# Side-chain requirements of an antibody interface with an InsJ-like helix-turn-helix protein

An asparagine of the target lay where the two antibody chains met, hydrogen-bonded by the light chain and flanked by a heavy-chain phenylalanine. It belonged to the insertion element IS150 protein InsJ-like helix-turn-helix domain-containing protein, against which a script varied an antibody Fv. All structures and binding outcomes described here were predicted by a model, and none was measured.

The target sequence, possibly a single domain of the protein, was: MPQARLPFFPEEIELINTYIGVQKKNGIIYYFNGMMPVFQHPEEDFSSFRLFTSQLVVNGNVKQVDIVRAFDVSPVSVKRWVKKYREKGAWAFFY

The starting Fv was: VH: QVQLVQSGAEVKKPGSSVKVSCKASGYDFAYYFLNWVRQAPGQGLEWIGQIAPLFGATNYNAKFQGRVTITVDKSTTTAYMELSSLRSEDTAVYFCAGLAFNASAFALAYWGQGTTVTVSS VL: DIQMTQSPSSLSASVGDRVTITCKASQDIYKNLAWYQQKPGKAPKFLIYYAKYLAWGVPDRFSGSGSGTDFTLTISSLQPEDFATYFCQQNRNPPSTFGQGTKLEIK

The predicted pose of the binder on its target:
Amino acid sequence: MPQARLPFFPEEIELINTYIGVQKKNGIIYYFNGMMPVFQHPEEDFSSFRLFTSQLVVNGNVKQVDIVRAFDVSPVSVKRWVKKYREKGAWAFFY
Amino acid sequence: QVQLVQSGAEVKKPGSSVKVSCKASGYDFAYYFLNWVRQAPGQGLEWIGQIAPLFGATNYNAKFQGRVTITVDKSTTTAYMELSSLRSEDTAVYFCAGLAFNASAFALAYWGQGTTVTVSS
Amino acid sequence: DIQMTQSPSSLSASVGDRVTITCKASQDIYKNLAWYQQKPGKAPKFLIYYAKYLAWGVPDRFSGSGSGTDFTLTISSLQPEDFATYFCQQNRNPPSTFGQGTKLEIK
């Protein structure tokens, strides 16, 4: 079965939108609200990636298209993750 | 159920240090930054710093830089805040506080009960 | 540092009143503004995040609004349990900073 395209994580800080940033540093992905780091996960922890980016969308911090553009992931995948989060909550990403 | 349970009250002399603990449960401790905030008697809230528990990365308020050390023990899901060279103006209630697991990415949704630290001669 | 200035510093009101508290940031914080309620001897209680969203279990008589630098917390019909001190907080730029507080007292 083909896997969903793996996310791209920038080595230099990049803005997902005007106010939300992301950076990979030493194998760890850091997420920023402005200049305040708020969340982190290991770069290979795709469950945490999908959980947190879904939270960003549902909480109104970013749009789905911002996730698609910033991480080079498919729109269908993002829509699916966001729907999963809305319907089943956070733990659904870890089973 | 998210819980943050802190160590008990401390009375300290000027020039000494205090180490406050914060035991966390009910969420993925390693992934969310944990924050420390204090409140002097009759005063507002003051942010001290935060820690990323996964590898212990910290950010400190410059006011406390050089006097504060925030650490974690991931095996016990416990955070620690140590404040050195204590002064009478460090008398305050010290809180640990965490971000919401699934709703409030940018607010301190969960608070410990507070630890009163009194610095007196 | 981003300064958060609340108005008024204190306020007397009666049960049933509509109460408005304002918070002004010294710099643009977009919507990264939270509101907290604190009663004496207790930890702050989280009320509102992202300027307008109610935390779980917060009554809908509480509402928040604003973006940029100017924010408002409104209690539409004051209840006895609402007499407390209210704080705003920006969590956009380190150091995170709080307003000085607004003490809401029974008239």

Binder residues carry the prefix HC (heavy chain) or LC (light chain), and unprefixed residues belong to the target. Numbering is sequential along each chain and follows no antibody scheme. Each variant was built on the best design so far, termed the baseline, and compared with it.

## The CDR3 loops and the target strand

The first swap, HC p.Asn102Ile, replaced a CDR-H3 asparagine that only grazed Gln55 and Ala90. Per the model, binding moved downward relative to the baseline. The variant could not be placed reliably, so no contacts explained the loss, although this position may prefer a polar side chain to a branched hydrocarbon.

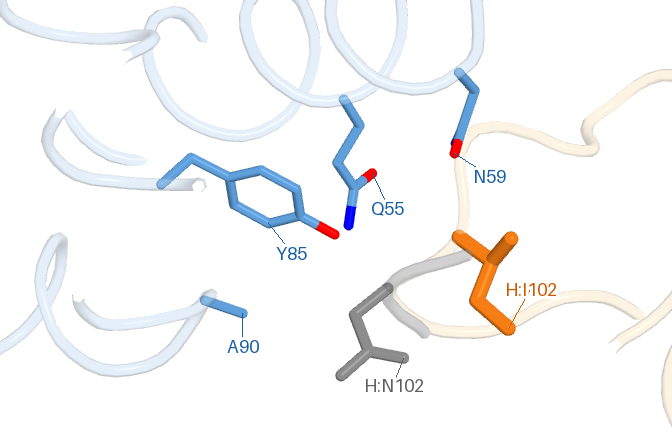
HC p.Asn102Ile is shown near Gln55, Asn59, Tyr85 and Ala90, with the old side chain gray, the new one orange and target residues blue. Here and below, any dashes link polar atoms that lie close in one sampled model; the discussion ignores those that don't recur across predictions.

HC p.Leu99Phe enlarged a leucine resting on Val38, while LC p.Ser96Ala removed a hydroxyl from a residue at the fringe of Met36. The pair was best regarded as neutral for predicted binding and was not kept. Both new residues touched what their predecessors had, and LC Tyr50 gained contact with Tyr19. There appeared to be room for a ring beside Val38, but no evident reward.

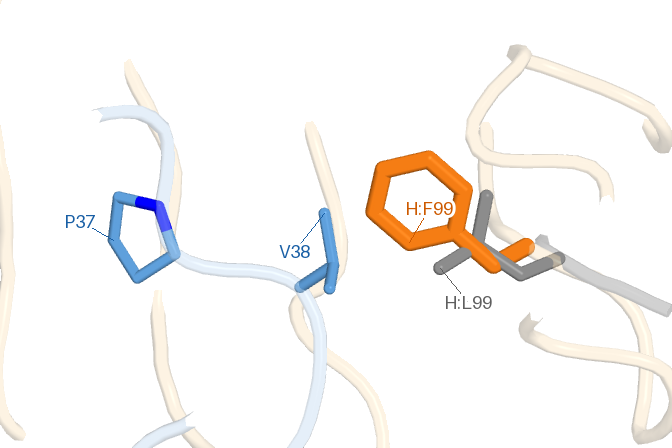
HC p.Leu99Phe is shown beside Pro37 and Val38.

The next variant combined HC p.Phe33Met with HC p.Leu54Ile. The phenylalanine had covered Tyr30, Pro37, Val38 and Phe39, and the leucine had lain against Ile28, Gln40 and Pro42. Against the baseline, this variant lost on predicted affinity, and its binding geometry was uncertain. Since both swaps preserved hydrophobicity, shape probably mattered at one position or both.

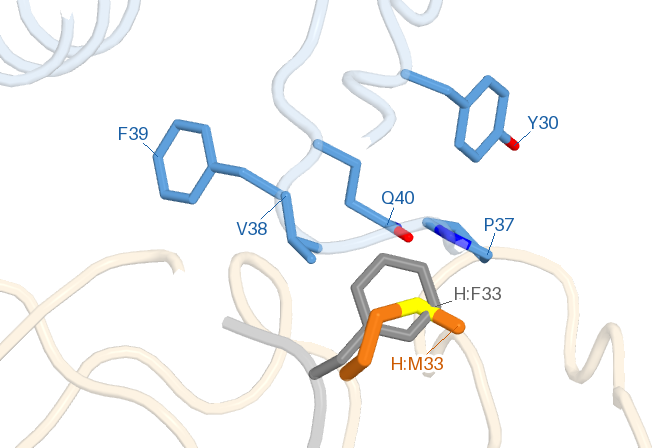
HC p.Phe33Met is shown with Tyr30 and the stretch from Pro37 to Gln40.

LC p.Arg92Tyr changed a CDR-L3 arginine that leaned on Tyr19 and Gly34 and shared backbone hydrogen bonds with Met35 and Met36. Modelled binding moved neither up nor down appreciably, and the baseline stood. The tyrosine contacted Asn33 and Gly34 and kept the backbone bond to Met35, while LC Tyr50 picked up Tyr19. A positive charge therefore seemed dispensable here.

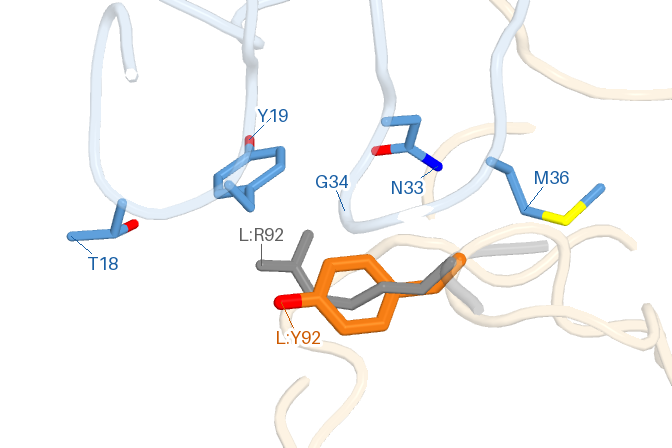
LC p.Arg92Tyr is shown among Thr18, Tyr19, Asn33, Gly34 and Met36.

HC p.Tyr32Phe removed the hydroxyl from a ring lying on Phe39, and LC p.Asn91Ser shortened a residue whose backbone bonded to Asn33. Together they amounted to a downgrade in computed binding, with no dependable structure of the complex. The earlier contacts did not explain this, since both the ring and the backbone remained available.

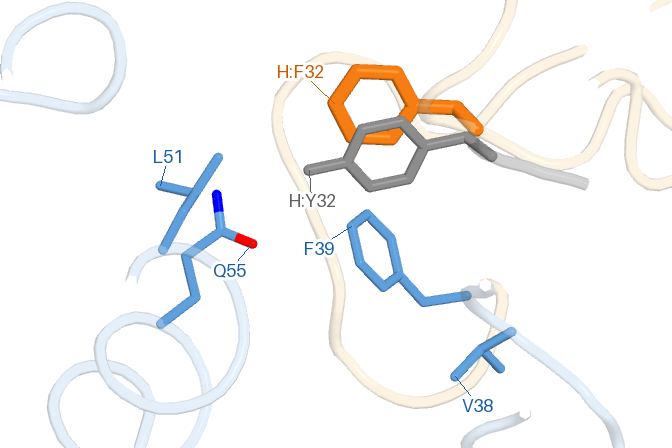
HC p.Tyr32Phe, superimposed on the baseline pose, is shown near Val38, Phe39, Leu51 and Gln55.

HC p.Leu99Asp put an acid in place of the leucine on Val38. This variant fell behind the baseline in predicted affinity, and the model settled on no clear arrangement for it. Phenylalanine had been tolerated here, so the likely cost was stripping water from a carboxylate beside a nonpolar valine.

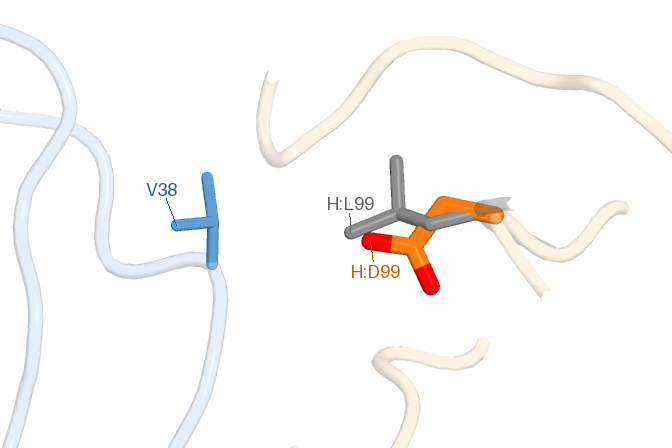
HC p.Leu99Asp, superimposed on the baseline pose, is shown beside Val38.

HC p.Tyr32Gly and HC p.Phe106Val each removed an aromatic ring. The former ring had touched Phe39, and the latter had sat among Ile20, Asn33, Val38, Leu56 and Asn61. According to the model, binding declined, and no trustworthy pose emerged. Valine may have been too short to fill its hollow, or glycine may have loosened CDR-H1, but the effects were not separated.

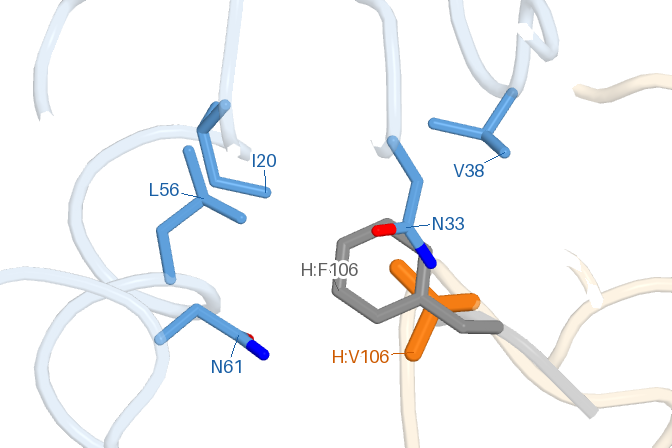
HC p.Phe106Val is shown among Ile20, Asn33, Val38, Leu56 and Asn61.

## The light-chain rim and CDR-H1

LC p.Tyr53Arg, at a tyrosine that scarcely reached Asn59, was paired with LC p.Arg92Ile, at the arginine beside Tyr19 and Gly34 whose backbone bonded to Met35 and Met36. The combination was a large upgrade to predicted binding and became the baseline.

LC Arg53 now lay against Asn59 and hydrogen-bonded to its backbone. LC Ile92 contacted Tyr19, Asn33 and Gly34 and kept the backbone bond to Met35, while HC Ser104 gained packing against Gln55. A long hydrogen-bond donor plausibly suited an accessible carbonyl, and a compact hydrophobe the ring of Tyr19, although neither swap was tested alone.

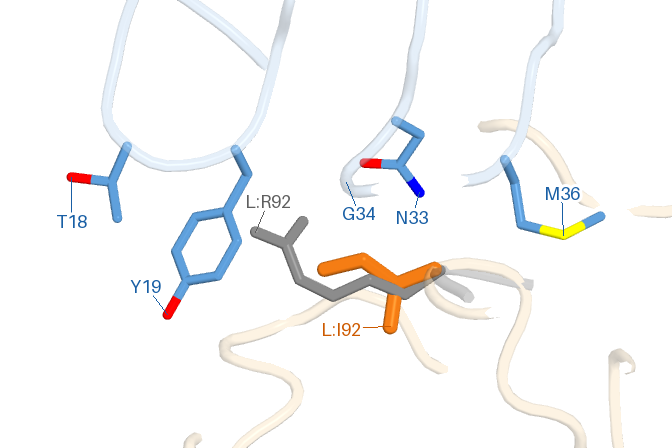
LC p.Arg92Ile is shown among Thr18, Tyr19, Asn33, Gly34 and Met36.

HC p.Phe33Asp replaced the ring over Pro37, Val38 and Phe39, and LC p.Ser96Phe enlarged the serine at the edge of Met36. Against the new baseline, the variant lost heavily on predicted affinity and could not be positioned with confidence. A charge on a nonpolar patch and crowding near Met36 were both plausible causes.

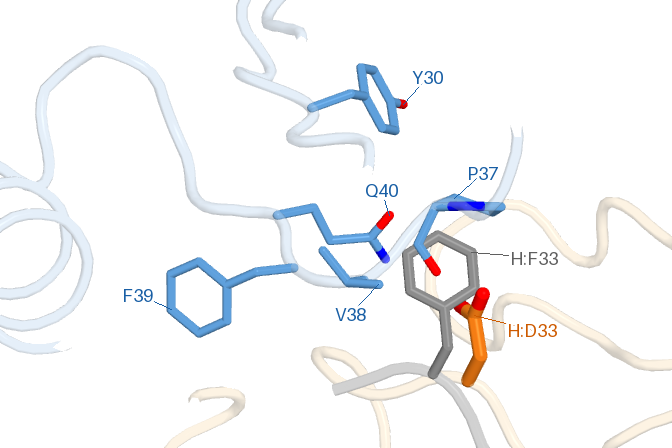
HC p.Phe33Asp is shown with Tyr30 and the stretch from Pro37 to Gln40.

HC p.Tyr31Pro was tested with HC p.Ser104Ala. The tyrosine had touched Phe39, His41 and Pro42, hydrogen-bonded to Asp45 and paired its backbone with that of Gln40. The serine had rested on Gln55, bonding to that residue's backbone and to Asn59. Per the model, binding moved upward, and both swaps were carried forward.

HC Pro31 retained only the Phe39 contact and the Gln40 backbone bond. HC Ala104 nestled against Gln55 and Leu56 and bonded to Asn59 through its own backbone. Elsewhere, HC Leu54 reached His41 and HC Phe106 reached Phe52. Proline may have stiffened CDR-H1 in a useful shape, and alanine may have better matched the nonpolar part of the target helix.

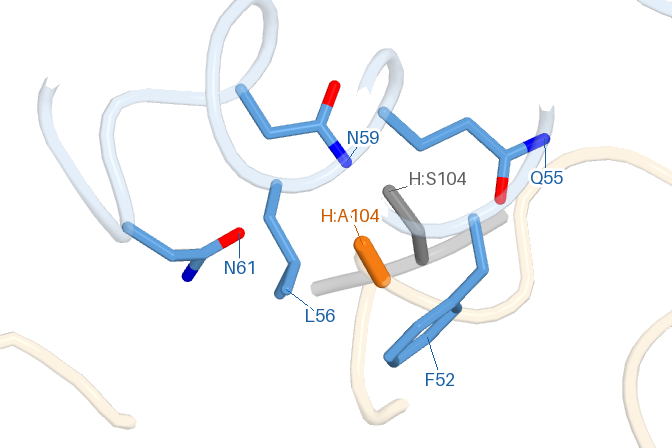
HC p.Ser104Ala is shown with Phe52, Gln55, Leu56, Asn59 and Asn61.

## The heavy-chain edge and the light-chain framework

HC p.Phe55Asn exchanged a CDR-H2 ring on Ile28 for a small amide. It proved a roughly neutral swap for computed binding and was not adopted. The asparagine still touched Ile28 and added a hydrogen bond to Tyr30, while LC Tyr49 formed one to Asn59. These polar gains may simply have offset the loss of nonpolar surface.

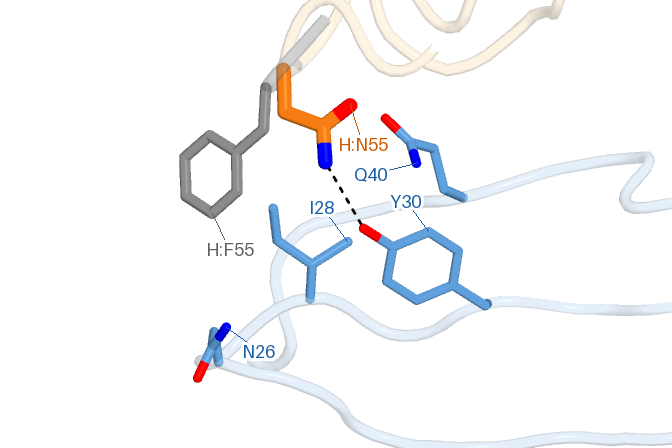
HC p.Phe55Asn is shown near Asn26, Ile28, Tyr30 and Gln40.

HC p.Pro31Leu altered the proline that touched Phe39 and bonded to the Gln40 backbone, and LC p.Tyr49Leu altered a framework tyrosine lying on Asn59. The variant trailed the baseline by a wide margin in predicted affinity. HC Leu31 touched His41 instead and lacked the backbone bond, while LC Leu49 made no consistent contact. HC Leu99 regained Val38, but HC Leu54 lost His41 and HC Phe106 lost Phe52. Either the broken backbone pairing or the uncovering of Asn59 could have been responsible.

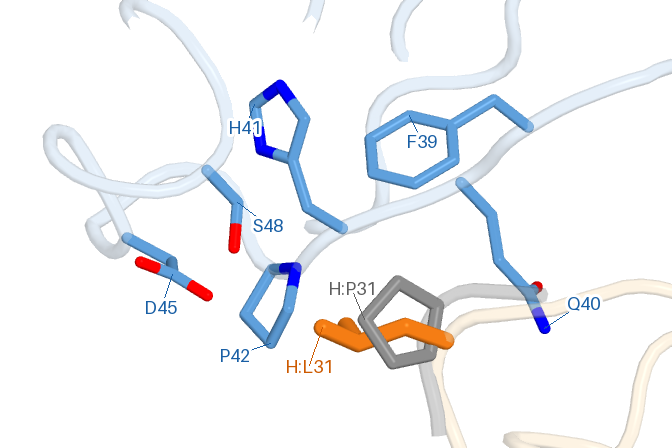
HC p.Pro31Leu is shown with Phe39, Gln40, His41, Pro42, Asp45 and Ser48.

LC p.Tyr49Arg replaced the same tyrosine on Asn59, alongside LC p.Pro95Arg at a proline that brushed Met36. Modelled binding moved sharply downward. LC Arg49 hardly reached Asn59, and LC Arg95 found no stable partner. The hydrogen bonds from HC Ala103 to Gln55 and from LC Tyr50 to Gly60 disappeared, as did the contact of HC Phe106 with Phe52. Losses across both chains suggested a shifted fit, perhaps caused by the added charge or a reshaped CDR-L3.

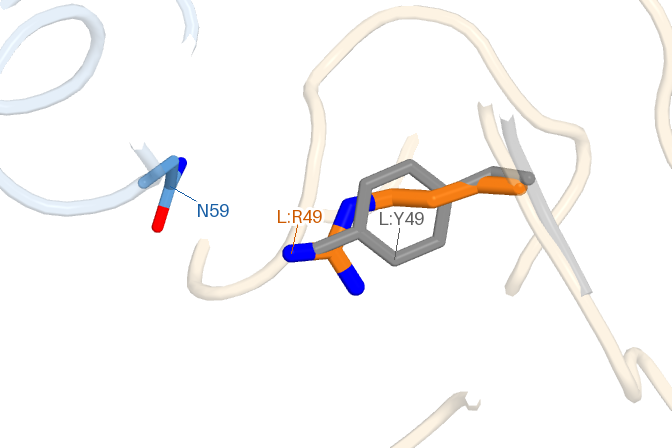
LC p.Tyr49Arg is shown beside Asn59, with the earlier binder superimposed on the variant's pose.

## The heavy-chain loops across helix and strand

HC p.Phe101Val shrank a CDR-H3 residue that touched Ala90 and bonded through its backbone to Gln55. The swap was an upgrade to predicted binding and entered the baseline. Valine preserved both interactions. HC Gln50 recovered a hydrogen bond to the Pro37 backbone, HC Leu99 returned to Val38, and HC Phe106 exchanged Phe52 for Leu56. The smaller side chain may thus have let its neighbors seat more closely.

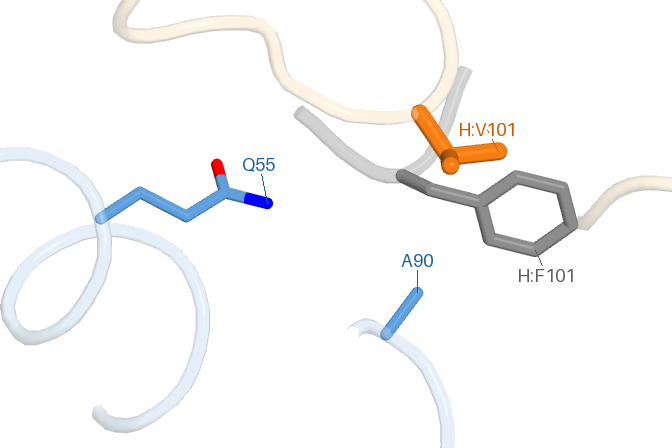
HC p.Phe101Val is shown with Gln55 and Ala90.

HC p.Tyr32Phe, at the ring on Phe39, was then combined with HC p.Phe33Leu, at the ring spanning Pro37 to Gln40. Against the baseline, this variant lost substantially on computed affinity. HC Phe32 still met Phe39, whereas HC Leu33 covered Pro37 to Phe39 but missed Gln40. HC Phe106 regained Phe52, but the contacts of HC Gln50 with Pro37, HC Leu99 with Val38 and HC Val101 with Ala90 were lost. Leucine may have been a poor substitute for a flat ring. However, HC p.Tyr32Phe had also appeared in an earlier unfavorable pair, so the missing hydroxyl could not be excluded.

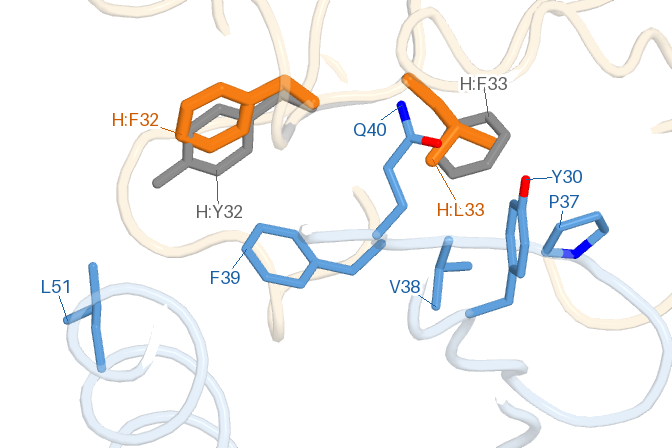
HC p.Phe33Leu and HC p.Tyr32Phe are shown with Tyr30, Pro37, Val38, Phe39, Gln40 and Leu51.

HC p.Ala52Arg and HC p.Leu54Asp introduced charges into CDR-H2. The alanine had only skimmed Gln40, while the leucine had covered Ile28, Gln40, His41 and Pro42. Per the model, binding dropped steeply. HC Arg52 pressed against Gln40 and bonded to its backbone, but HC Asp54 kept only a marginal contact with that residue. HC Pro31 lost its backbone bond to Gln40, HC Leu99 left Val38, and HC Val101 left Ala90. The new hydrogen bond apparently could not repay the lost packing and backbone pairing.

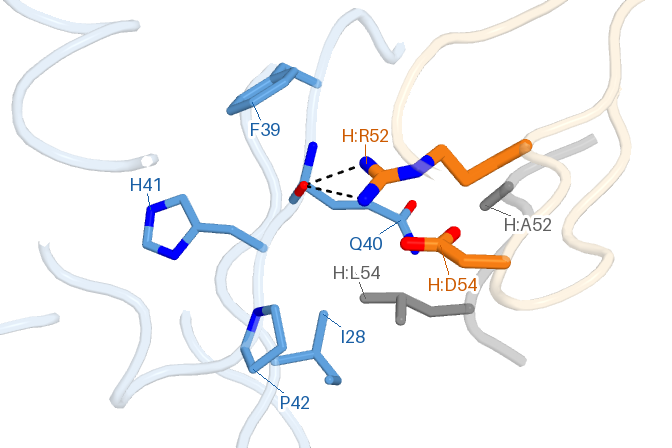
HC p.Leu54Asp and HC p.Ala52Arg are shown with Ile28 and the stretch from Phe39 to Pro42.

## The assembled interface

The best design carried LC p.Tyr53Arg, LC p.Arg92Ile, HC p.Tyr31Pro, HC p.Ser104Ala and HC p.Phe101Val. It was predicted to bind far better than the starting Fv, and its interface was modelled with confidence.

Its sequence was: VH: QVQLVQSGAEVKKPGSSVKVSCKASGYDFAPYFLNWVRQAPGQGLEWIGQIAPLFGATNYNAKFQGRVTITVDKSTTTAYMELSSLRSEDTAVYFCAGLAVNAAAFALAYWGQGTTVTVSS VL: DIQMTQSPSSLSASVGDRVTITCKASQDIYKNLAWYQQKPGKAPKFLIYYAKRLAWGVPDRFSGSGSGTDFTLTISSLQPEDFATYFCQQNINPPSTFGQGTKLEIK

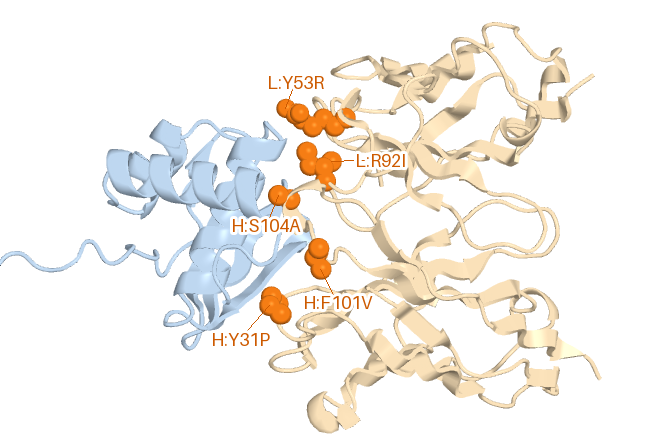
The final complex is shown with the target pale blue, the binder pale orange and the side chains that differ from the start as orange spheres.

Along the target strand, the predictions favored well-fitted nonpolar side chains: a ring at HC 33 over Pro37 to Gln40, leucine at HC 54 against Ile28 and Pro42, and a hydrophobe at HC 99 on Val38. The preferred CDR-H1 also had proline at HC 31, paired with the Gln40 backbone, and tyrosine at HC 32.

Along the helix, they favored compact residues, namely HC Val101 and HC Ala104, beside a polar HC Asn102 and an aromatic HC Phe106. Asn59 was best served by designs with LC Tyr49 and LC Arg53. Around Asn33, the preferred design combined hydrogen bonds from LC Asn32 and the LC Asn91 backbone with a hydrophobic LC Ile92, whose backbone paired with Met35 and Met36.

Many of these preferences rested on paired swaps and remained provisional for individual positions. Overall, the predictions argued against acids at HC 33, HC 54 or HC 99, against removing the rings at HC 32, HC 33, HC 106 or LC 49, and against changes that broke the backbone pairing with Gln40.